# Mutating a nanobody against a psyllid elongation factor

The target is eukaryotic translation elongation factor 1 epsilon-1-like isoform X1, from Psyllidae.

Target sequence: MALNFIEQNVTKYFNISNQQYSTITNSNDIKPLKTENLYLWKLFQAISSANVKRSDILWSSKEEEFLIKQWIEYTNSHILHASVSQVTSHVLNELNQVFSKQSFLVADRFTLADVFMYYSLISVFKELTLQSKEKHQHVSRWFNHVQSLPEVRLGNPVVLFSKTPLYSGSSH

Starting nanobody, numbered sequentially like the target: QVQLVESGGGLVQPRGSLRLSCAASGFVDEIYLMSWYRQAPGKEREMVSTIRVAIGMTNYSDSVKGRFTISRDNAKNTVYLHMNSLKPEDTAVYYCNARTQKERPWGQGTQVTVSS

Structure prediction before any mutation:
């Protein structure tokens, strides 16, 4: 059974092998509520069950859990299940407003919400013009920061946010 | 600084309805999230519902989905919690909370009691 792009990147980020993921999600007797997205429920079960090293970006309180899950649901409905036109014409403007007031999706702390959002936006940012990236300066800054964090980008391409990225010693 | 004042609590019968209000004042332009929490006797305070000010995105705990609705009147800087189909387990002190970059103020709370 093939994993979708989000499942592939998230499981790899948490060092969950395809075999572990399949074993955890297929052997559980616990079923999601009717209103839950099935693959998101599977991801949460796998992350929780796999005893992952990066537990500090999950949630350390019920409050954080609530806020992180809110963002993942937003990402699923407004990015993953939306047209590219809706994302580029509306969602980026909304995220730009959010990031004008906060460094990460859950305030000043890098969490699973940011990881999920980053992977969901790679294809969108790959195709944006530099003008559009500059128009959405706050979400662009967040994206660029997240892709530079250790082990987050994995094998995904670097999205450029300037014309002279790496060898200009006089500007950044 | 932001100040929050809750109102609208009371005693209600099961399956009844109630509307809570939370009026924000002070540096309200810095608020990015407004939330309702509740705390039943002997339990930890739990998040019930949130609304993100800039984009209007709402969310609900599983225990209240389909029964509670959060809404915001931007002109009055007021958030409402519309509670329908109330159950005895909804009995708690309900608190309003706001978040800015610098502070997370709380209201004083309003008691909701659902008689069995």
């Amino acid at each position: 059974m093939a994993l979708n792009f989000i499942e592939q990147n998230v499981t790899k980020y948490f060092n969950i092998s395809n075999q572990q993921y399949s074993t955890i999600t297929n052997s559980n007797d616990i079923k999601p509520l009717k209103t839950e997205n099935l693959y998101l429920w599977k991801l949460f079960q796998a992350i929780s069950s796999a005893n992952v090293k990066r537990s500090d970006i999950l949630w350390s309180s019920k409050e954080e859990e609530f806020l992180i899950k809110q963002w993942i649901e937003y990402t699923n409905s407004h990015i993953l299940h939306a047209s590219v036109s809706q994302v580029t014409s509306h969602v980026l403007n909304e995220l730009n407003q959010v990031f004008s007031k906060q460094s990460f999706l859950v305030a000043d702390r890098f969490t699973l919400a940011d990881v999920f959002m980053y992977y969901s936006l790679i294809s969108v940012f790959k195709e944006l013009t530099l003008q559009s990236k500059e128009k959405h300066q706050h979400v662009s800054r967040w994206f660029n920061h997240v892709q530079s964090l250790p082990e987050v980008r994995l094998g995904n391409p670097v999205v450029l946010f300037s014309k002279t990225p790496l060898y200009s010693g006089s500007s950044h | 600084q932001v100040q929050l004042v809750e109102s609208g609590g009371g005693l209600v019968q099961p399956r009844g309805s109630l509307r809570l209000s939370c009026a924000a004042s002070g540096f309200v332009d810095e608020i990015y999230l407004m939330s309702w929490y509740r705390q039943a006797p002997g339990k930890e305070r739990e998040m019930v519902s949130t609304i993100r000010v800039a984009i209007g995105m709402t969310n609900y705990s599983d225990s209240v989905k389909g029964r509670f609705t959060i809404s915001r009147d931007n002109a009055k800087n007021t958030v409402y919690l519309h509670m329908n189909s109330l159950k005895p387990e909804d009995t708690a002190v309900y608190y309003c909370n706001a978040r800015t970059q610098k502070e997370r103020p709380w209201g004083q709370g309003t008691q909701v009691t659902v008689s069995s």

Every structure and binding outcome here comes from computation rather than experiment.

## Step 1

Problem: The binder's Y32 rests on target Q102, and its R52 on W71. Its T50 and N59 both touch target F66 and Q70, with T50 hydrogen-bonding to Q70. Would Y32→R/T50→S/R52→D/N59→S make a stronger or a weaker candidate?

Solution: Much weaker, the prediction suggests, and no reliable binding pose emerges. Shortening three neighboring CDR2 side chains may leave too little to cover the target's aromatic rings.

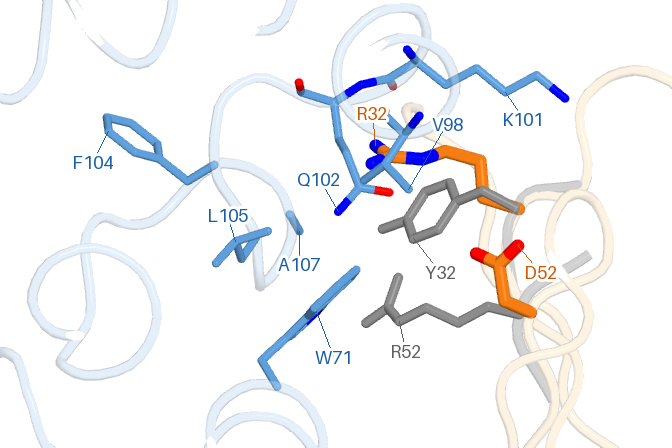
Y32→R and R52→D overlaid on the starting pose near target W71 and Q102, with old side chains gray, new ones orange and target residues blue. In every panel, a dashed line is a polar contact in that particular model; a bond that most other predictions lack is treated as absent in the text.

## Step 2

Problem: The binder's I31 grazes target K101, T50 meets F66 and Q70, R52 lies against W71, and I55 nestles among W71, Y74 and E94. Would I31→Y/T50→I/R52→G/I55→F bind more weakly or more strongly than the starting design?

Solution: Far more weakly, according to the model, which cannot place it with confidence. Glycine offers W71 no side chain and phenylalanine may crowd its pocket, though neither is tested alone.

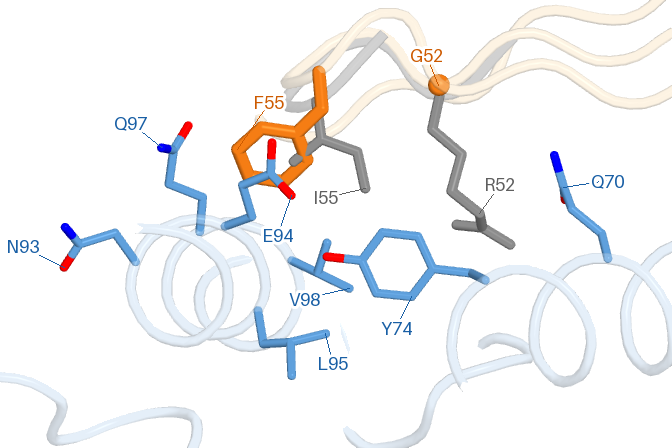
I55→F and R52→G overlaid on the starting pose, near target Q70, Y74 and E94.

## Step 3

Problem: Besides the contacts of T50 with target F66 and Q70 and of R52 with W71, the binder's A54 brushes Q97. Its Q101 touches target K101 and Q102, hydrogen-bonding to the K101 backbone. What happens to affinity with T50→N/R52→L/A54→I/Q101→K?

Solution: Predicted affinity rises sharply, and this variant becomes the current lead. N50 keeps a hydrogen bond to target Q70, L52 covers Q70 and W71, and I54 spans Q97, V98 and K101. The binder's new K101 makes little contact, while its R104 gains a salt bridge to target E63. Better nonpolar packing plausibly helps, but the four mutations share the credit.

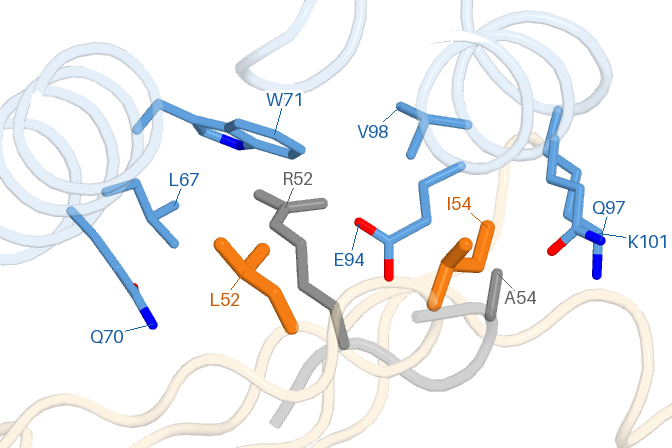
R52→L and A54→I beside target Q70, W71, Q97, V98 and K101.

## Step 4

Problem: In the current lead, V28 has no lasting target contact, N50 bonds to target Q70, I54 spans Q97, V98 and K101, and R104 pairs with E63. How does V28→I/N50→T/I54→A/R104→N fare?

Solution: It fares worse in the prediction, so the lead stays. T50 touches target F66 but loses the Q70 bond, and A54 no longer reaches K101. Neither I28 nor N104 engages the target. The thinner CDR2 contacts are a plausible cause.

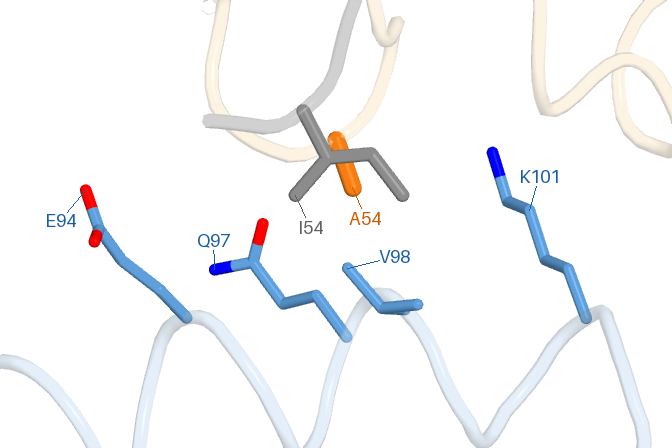
I54→A next to target Q97, V98 and K101.

## Step 5

Problem: The binder's L33 touches target L67, N50 bonds to Q70, and I55 sits among W71, Y74 and E94. Its M57 lies on target E73 and Y74, with a backbone hydrogen bond to Q70. Imagine the lead with L33→G/N50→L/I55→V/M57→L: how would its affinity compare?

Solution: Much lower predicted affinity. G33 loses contact, while V55 keeps all its neighbors. L50 leans on target L67 but has no polar side chain to offer Q70, and L57 keeps the backbone bond but gives up E73. The changes at 50 and 57 are the likelier culprits.

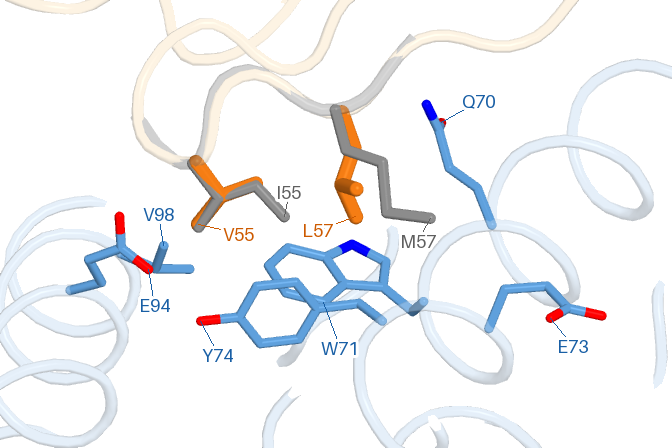
I55→V and M57→L among target Q70, W71, E73 and Y74.

## Step 6

Problem: The binder's N50 hydrogen-bonds to target Q70, and its K101 only skims the target's own K101. Is N50→H/K101→E a stronger or a weaker candidate?

Solution: Weaker, the model suggests. Yet H50 keeps a bond to target Q70 and adds L67, while E101 bonds to S103 and touches Q102 and D108. The binder's M57 loses target E73 and its N59 loses Q70, so the bulkier histidine may disturb its neighbors. Placing glutamate beside the negative D108 could also be costly.

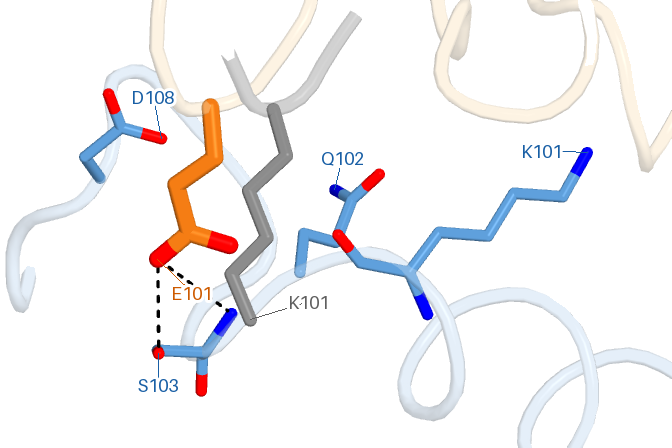
K101→E near target K101, Q102, S103 and D108.

## Step 7

Problem: The binder's Y32 touches target Q102, L33 touches L67, I55 meets W71, Y74 and E94, and K101 is barely engaged. Would Y32→W/L33→P/I55→T/K101→F bind more weakly or more strongly than the lead?

Solution: Far more weakly, as modelled, with no trustworthy pose. Proline may distort CDR1, and threonine brings a hydroxyl into a largely aromatic pocket, but both explanations are guesses.

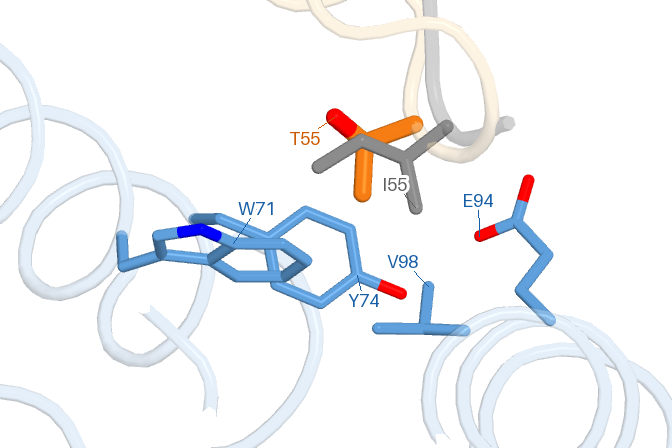
I55→T overlaid on the lead's pose, among target W71, Y74, E94 and V98.

## Step 8

Problem: The binder's D29 hydrogen-bonds through its backbone to target K101, and M34 makes no regular target contact. What does D29→S/M34→Q do to affinity?

Solution: Computed affinity rises, making this the current lead. S29 keeps the backbone bond, which needs no particular side chain, and Q34 stays out of contact. The contacts do not explain the gain.

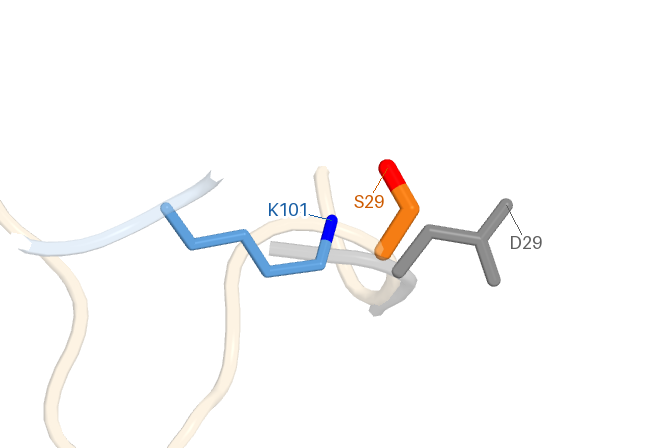
D29→S beside target K101.

## Step 9

Problem: The binder's Y32 rests on target Q102, while M57 covers E73 and Y74 and bonds to Q70 through its backbone. How does Y32→Q/M57→H fare against the lead?

Solution: Much worse in the prediction, which yields no dependable pose. A rigid, polar histidine ring may be a poor substitute for a flexible methionine lying along target Y74.

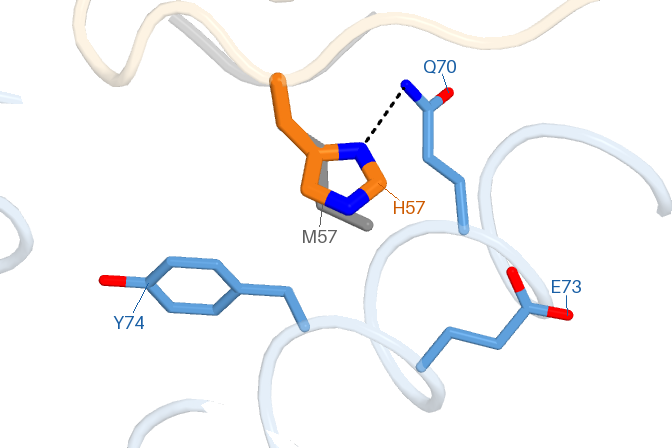
M57→H near target Q70, E73 and Y74.

## Step 10

Problem: The binder's Y32 touches target Q102, L33 touches L67, and I55 sits among W71, Y74 and E94. Suppose the lead differs only by Y32→Q/L33→G/I55→V: how does its affinity compare?

Solution: Higher predicted affinity, and this becomes the current lead. Q32 and V55 keep their predecessors' partners. G33 lets go of target L67, but the binder's N50 and R99 now reach it, perhaps using the vacated space. N50 also gains a backbone bond to target Q70, while R99 loses its salt bridge to E63.

All three mutations appeared in poorer variants, in steps 5 and 9. That points to their companions there: M57→H, and N50→L or M57→L.

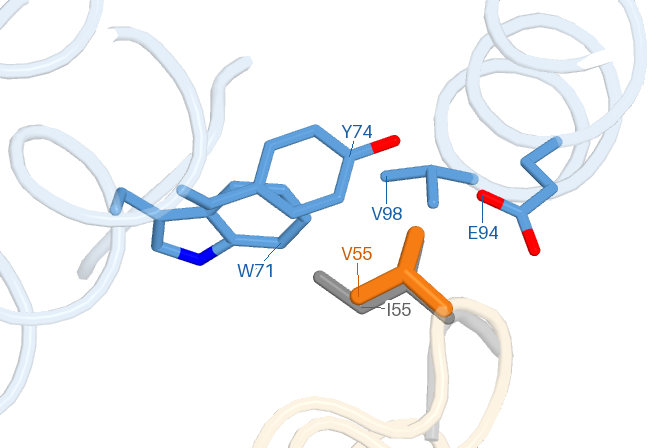
I55→V among target W71, Y74, E94 and V98.

## Step 11

Problem: The binder's I51 grazes target Q70, V55 meets W71, Y74 and E94, and K101 has no consistent partner. Does I51→L/V55→G/K101→L give a stronger or a weaker candidate?

Solution: A much weaker one, it seems, and the model finds no convincing pose. Glycine at 55 is the leading suspect, since it would empty the aromatic pocket and loosen the loop.

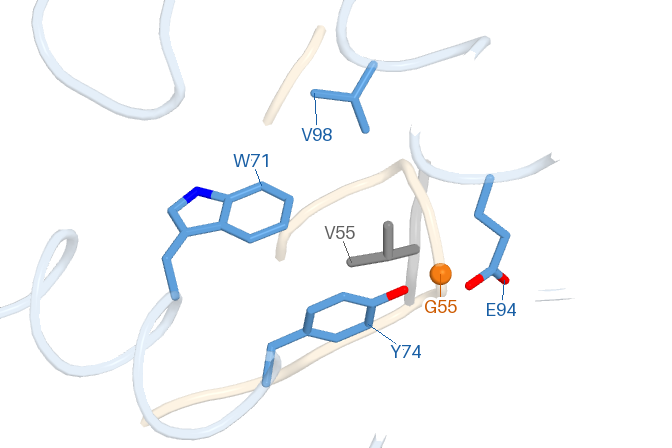
V55→G overlaid on the lead's pose, with target W71, Y74, E94 and V98.

## Step 12

Problem: The binder's L52 lies against target Q70 and W71, and V55 against W71, Y74 and E94. Would L52→Q/V55→I bind more weakly or more strongly?

Solution: Far more weakly, the prediction says. Both residues keep their neighbors and Q52 even adds a hydrogen bond to target Q70, though the binder's N50 loses its backbone bond there. Isoleucine served at 55 in earlier leads, so the likelier cost is a polar amide replacing leucine against W71.

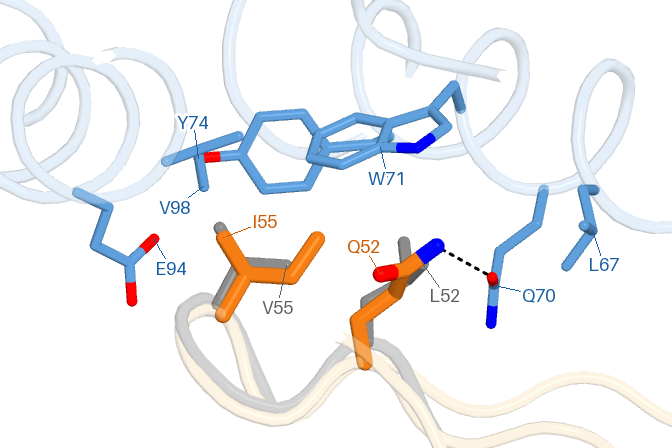
V55→I and L52→Q near target Q70, W71 and Y74.

## Step 13

Problem: The binder's Q32 touches target Q102, while N50 touches F66 and L67 and bonds to Q70 through both backbone and side chain. Its I54 spans target Q97, V98 and K101, and R104 pairs with E63. What happens to affinity with Q32→Y/N50→T/I54→A/R104→S?

Solution: Predicted affinity falls steeply, and the pose becomes uncertain. As in step 4, positions 50 and 54 revert together, which suggests that at least one of N50 and I54 matters.

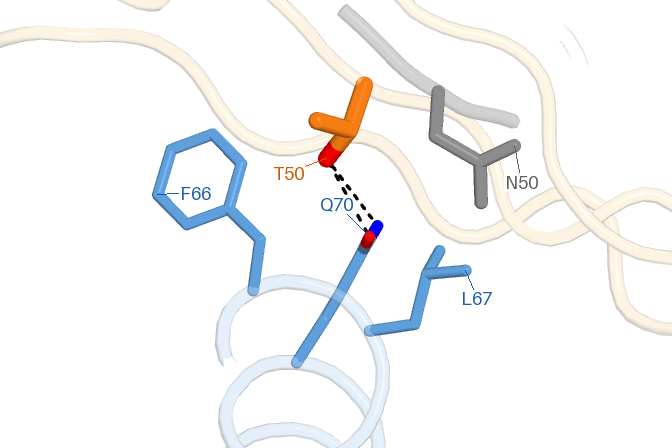
N50→T beside target F66, L67 and Q70.

## Step 14

Problem: The binder's S29 bonds through its backbone to target K101, L52 covers Q70 and W71, T58 brushes Q70, and N59 touches F66 and Q70. How does S29→D/L52→K/T58→S/N59→Q fare?

Solution: Much worse, by the model's estimate. D29 and Q59 keep the old contacts, and S58 drops away. K52 bonds to target Q70 and still touches W71, but the binder's N50 loses L67 and its backbone bond to Q70. Echoing step 12, a polar group at 52 may unsettle its neighbor.

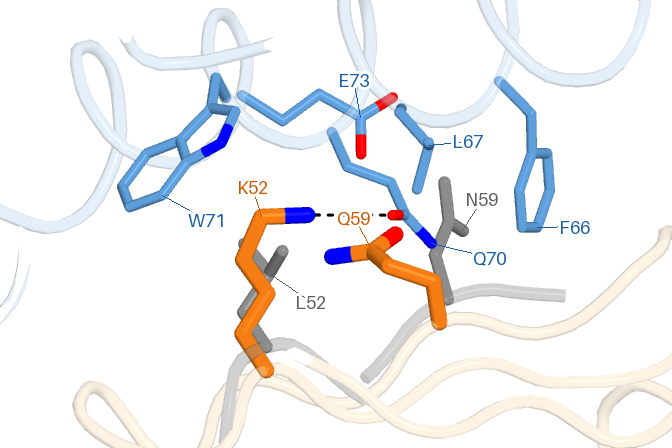
N59→Q and L52→K near target F66, Q70 and W71.

## Step 15

Problem: The binder's S29 has its backbone bond to target K101, and R104 its salt bridge to E63. Picture the lead with S29→A/R104→S: how would its affinity compare?

Solution: Roughly unchanged in the prediction, so the lead stays. A29 only grazes target K101 and S104 loses contact, while the binder's Y37 settles against E63. The salt bridge appears dispensable, perhaps because exposed charges are already well satisfied by water.

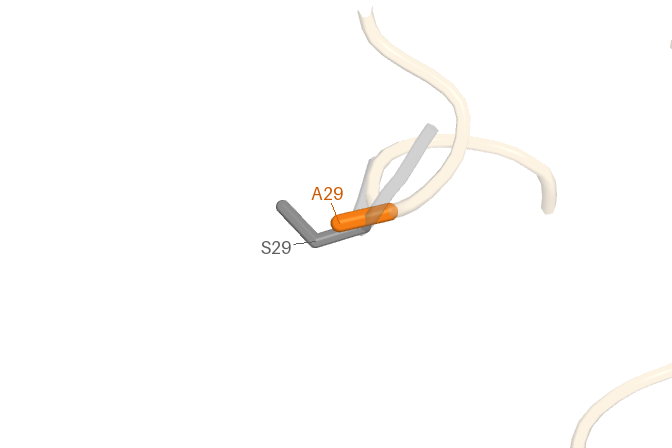
S29→A, with no target residue close enough to be drawn.

## Step 16

Problem: The binder's Q32 rests on target Q102, and R104 pairs with E63. Is Q32→L/R104→Y a stronger or a weaker candidate?

Solution: Neither; it is predicted to be about equivalent, and the lead is kept. L32 shifts to target K101, Y104 makes no lasting contact, and the binder's Y37 again closes on E63. Both mutated positions seem tolerant.

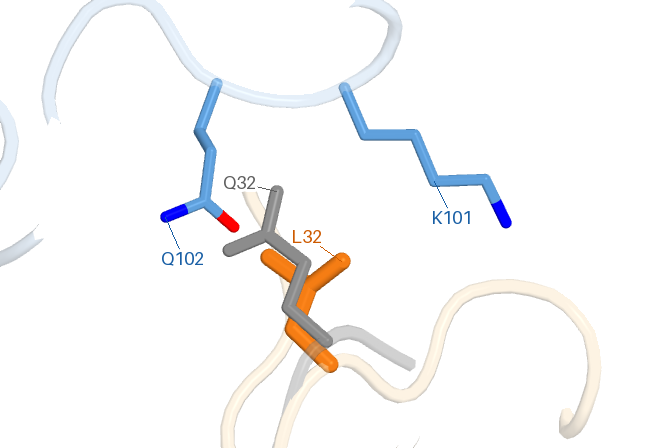
Q32→L beside target K101 and Q102.

## What the predictions favor

The best design comes from step 10 and carries the mutations of steps 3, 8 and 10. It has a confidently modelled interface and is predicted to bind far better than the start.

Final sequence: QVQLVESGGGLVQPRGSLRLSCAASGFVSEIQGQSWYRQAPGKEREMVSNILVIVGMTNYSDSVKGRFTISRDNAKNTVYLHMNSLKPEDTAVYYCNARTKKERPWGQGTQVTVSS

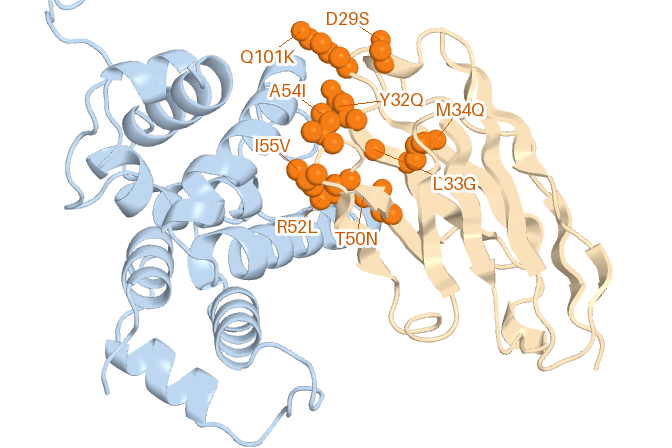
The final complex, with the target pale blue, the binder pale orange and the side chains that differ from the start as orange spheres.

CDR2 carries most of the interface, against the target's helical surface around Q70, W71 and Y74. The predictions favor asparagine at binder position 50 to bond with Q70, leucine at 52 against W71, and isoleucine at 54 across Q97, V98 and K101. Position 55 suits valine or isoleucine beside W71 and Y74, and 57 suits methionine along E73 and Y74. The binder's N59 and framework M47 cover target F66, while its Y37 bonds to E63. Because mutations always came in groups, each preference is an inference.

The edges are more forgiving: binder position 29 accepts serine or alanine, 32 glutamine or leucine, 33 can shrink to glycine, and 104 need not be charged.

The predictions argue against polar residues or glycine at 52, against glycine, threonine or phenylalanine at 55, and against replacing N50 or M57. On this target, they give little reason to trade close nonpolar packing for an extra hydrogen bond.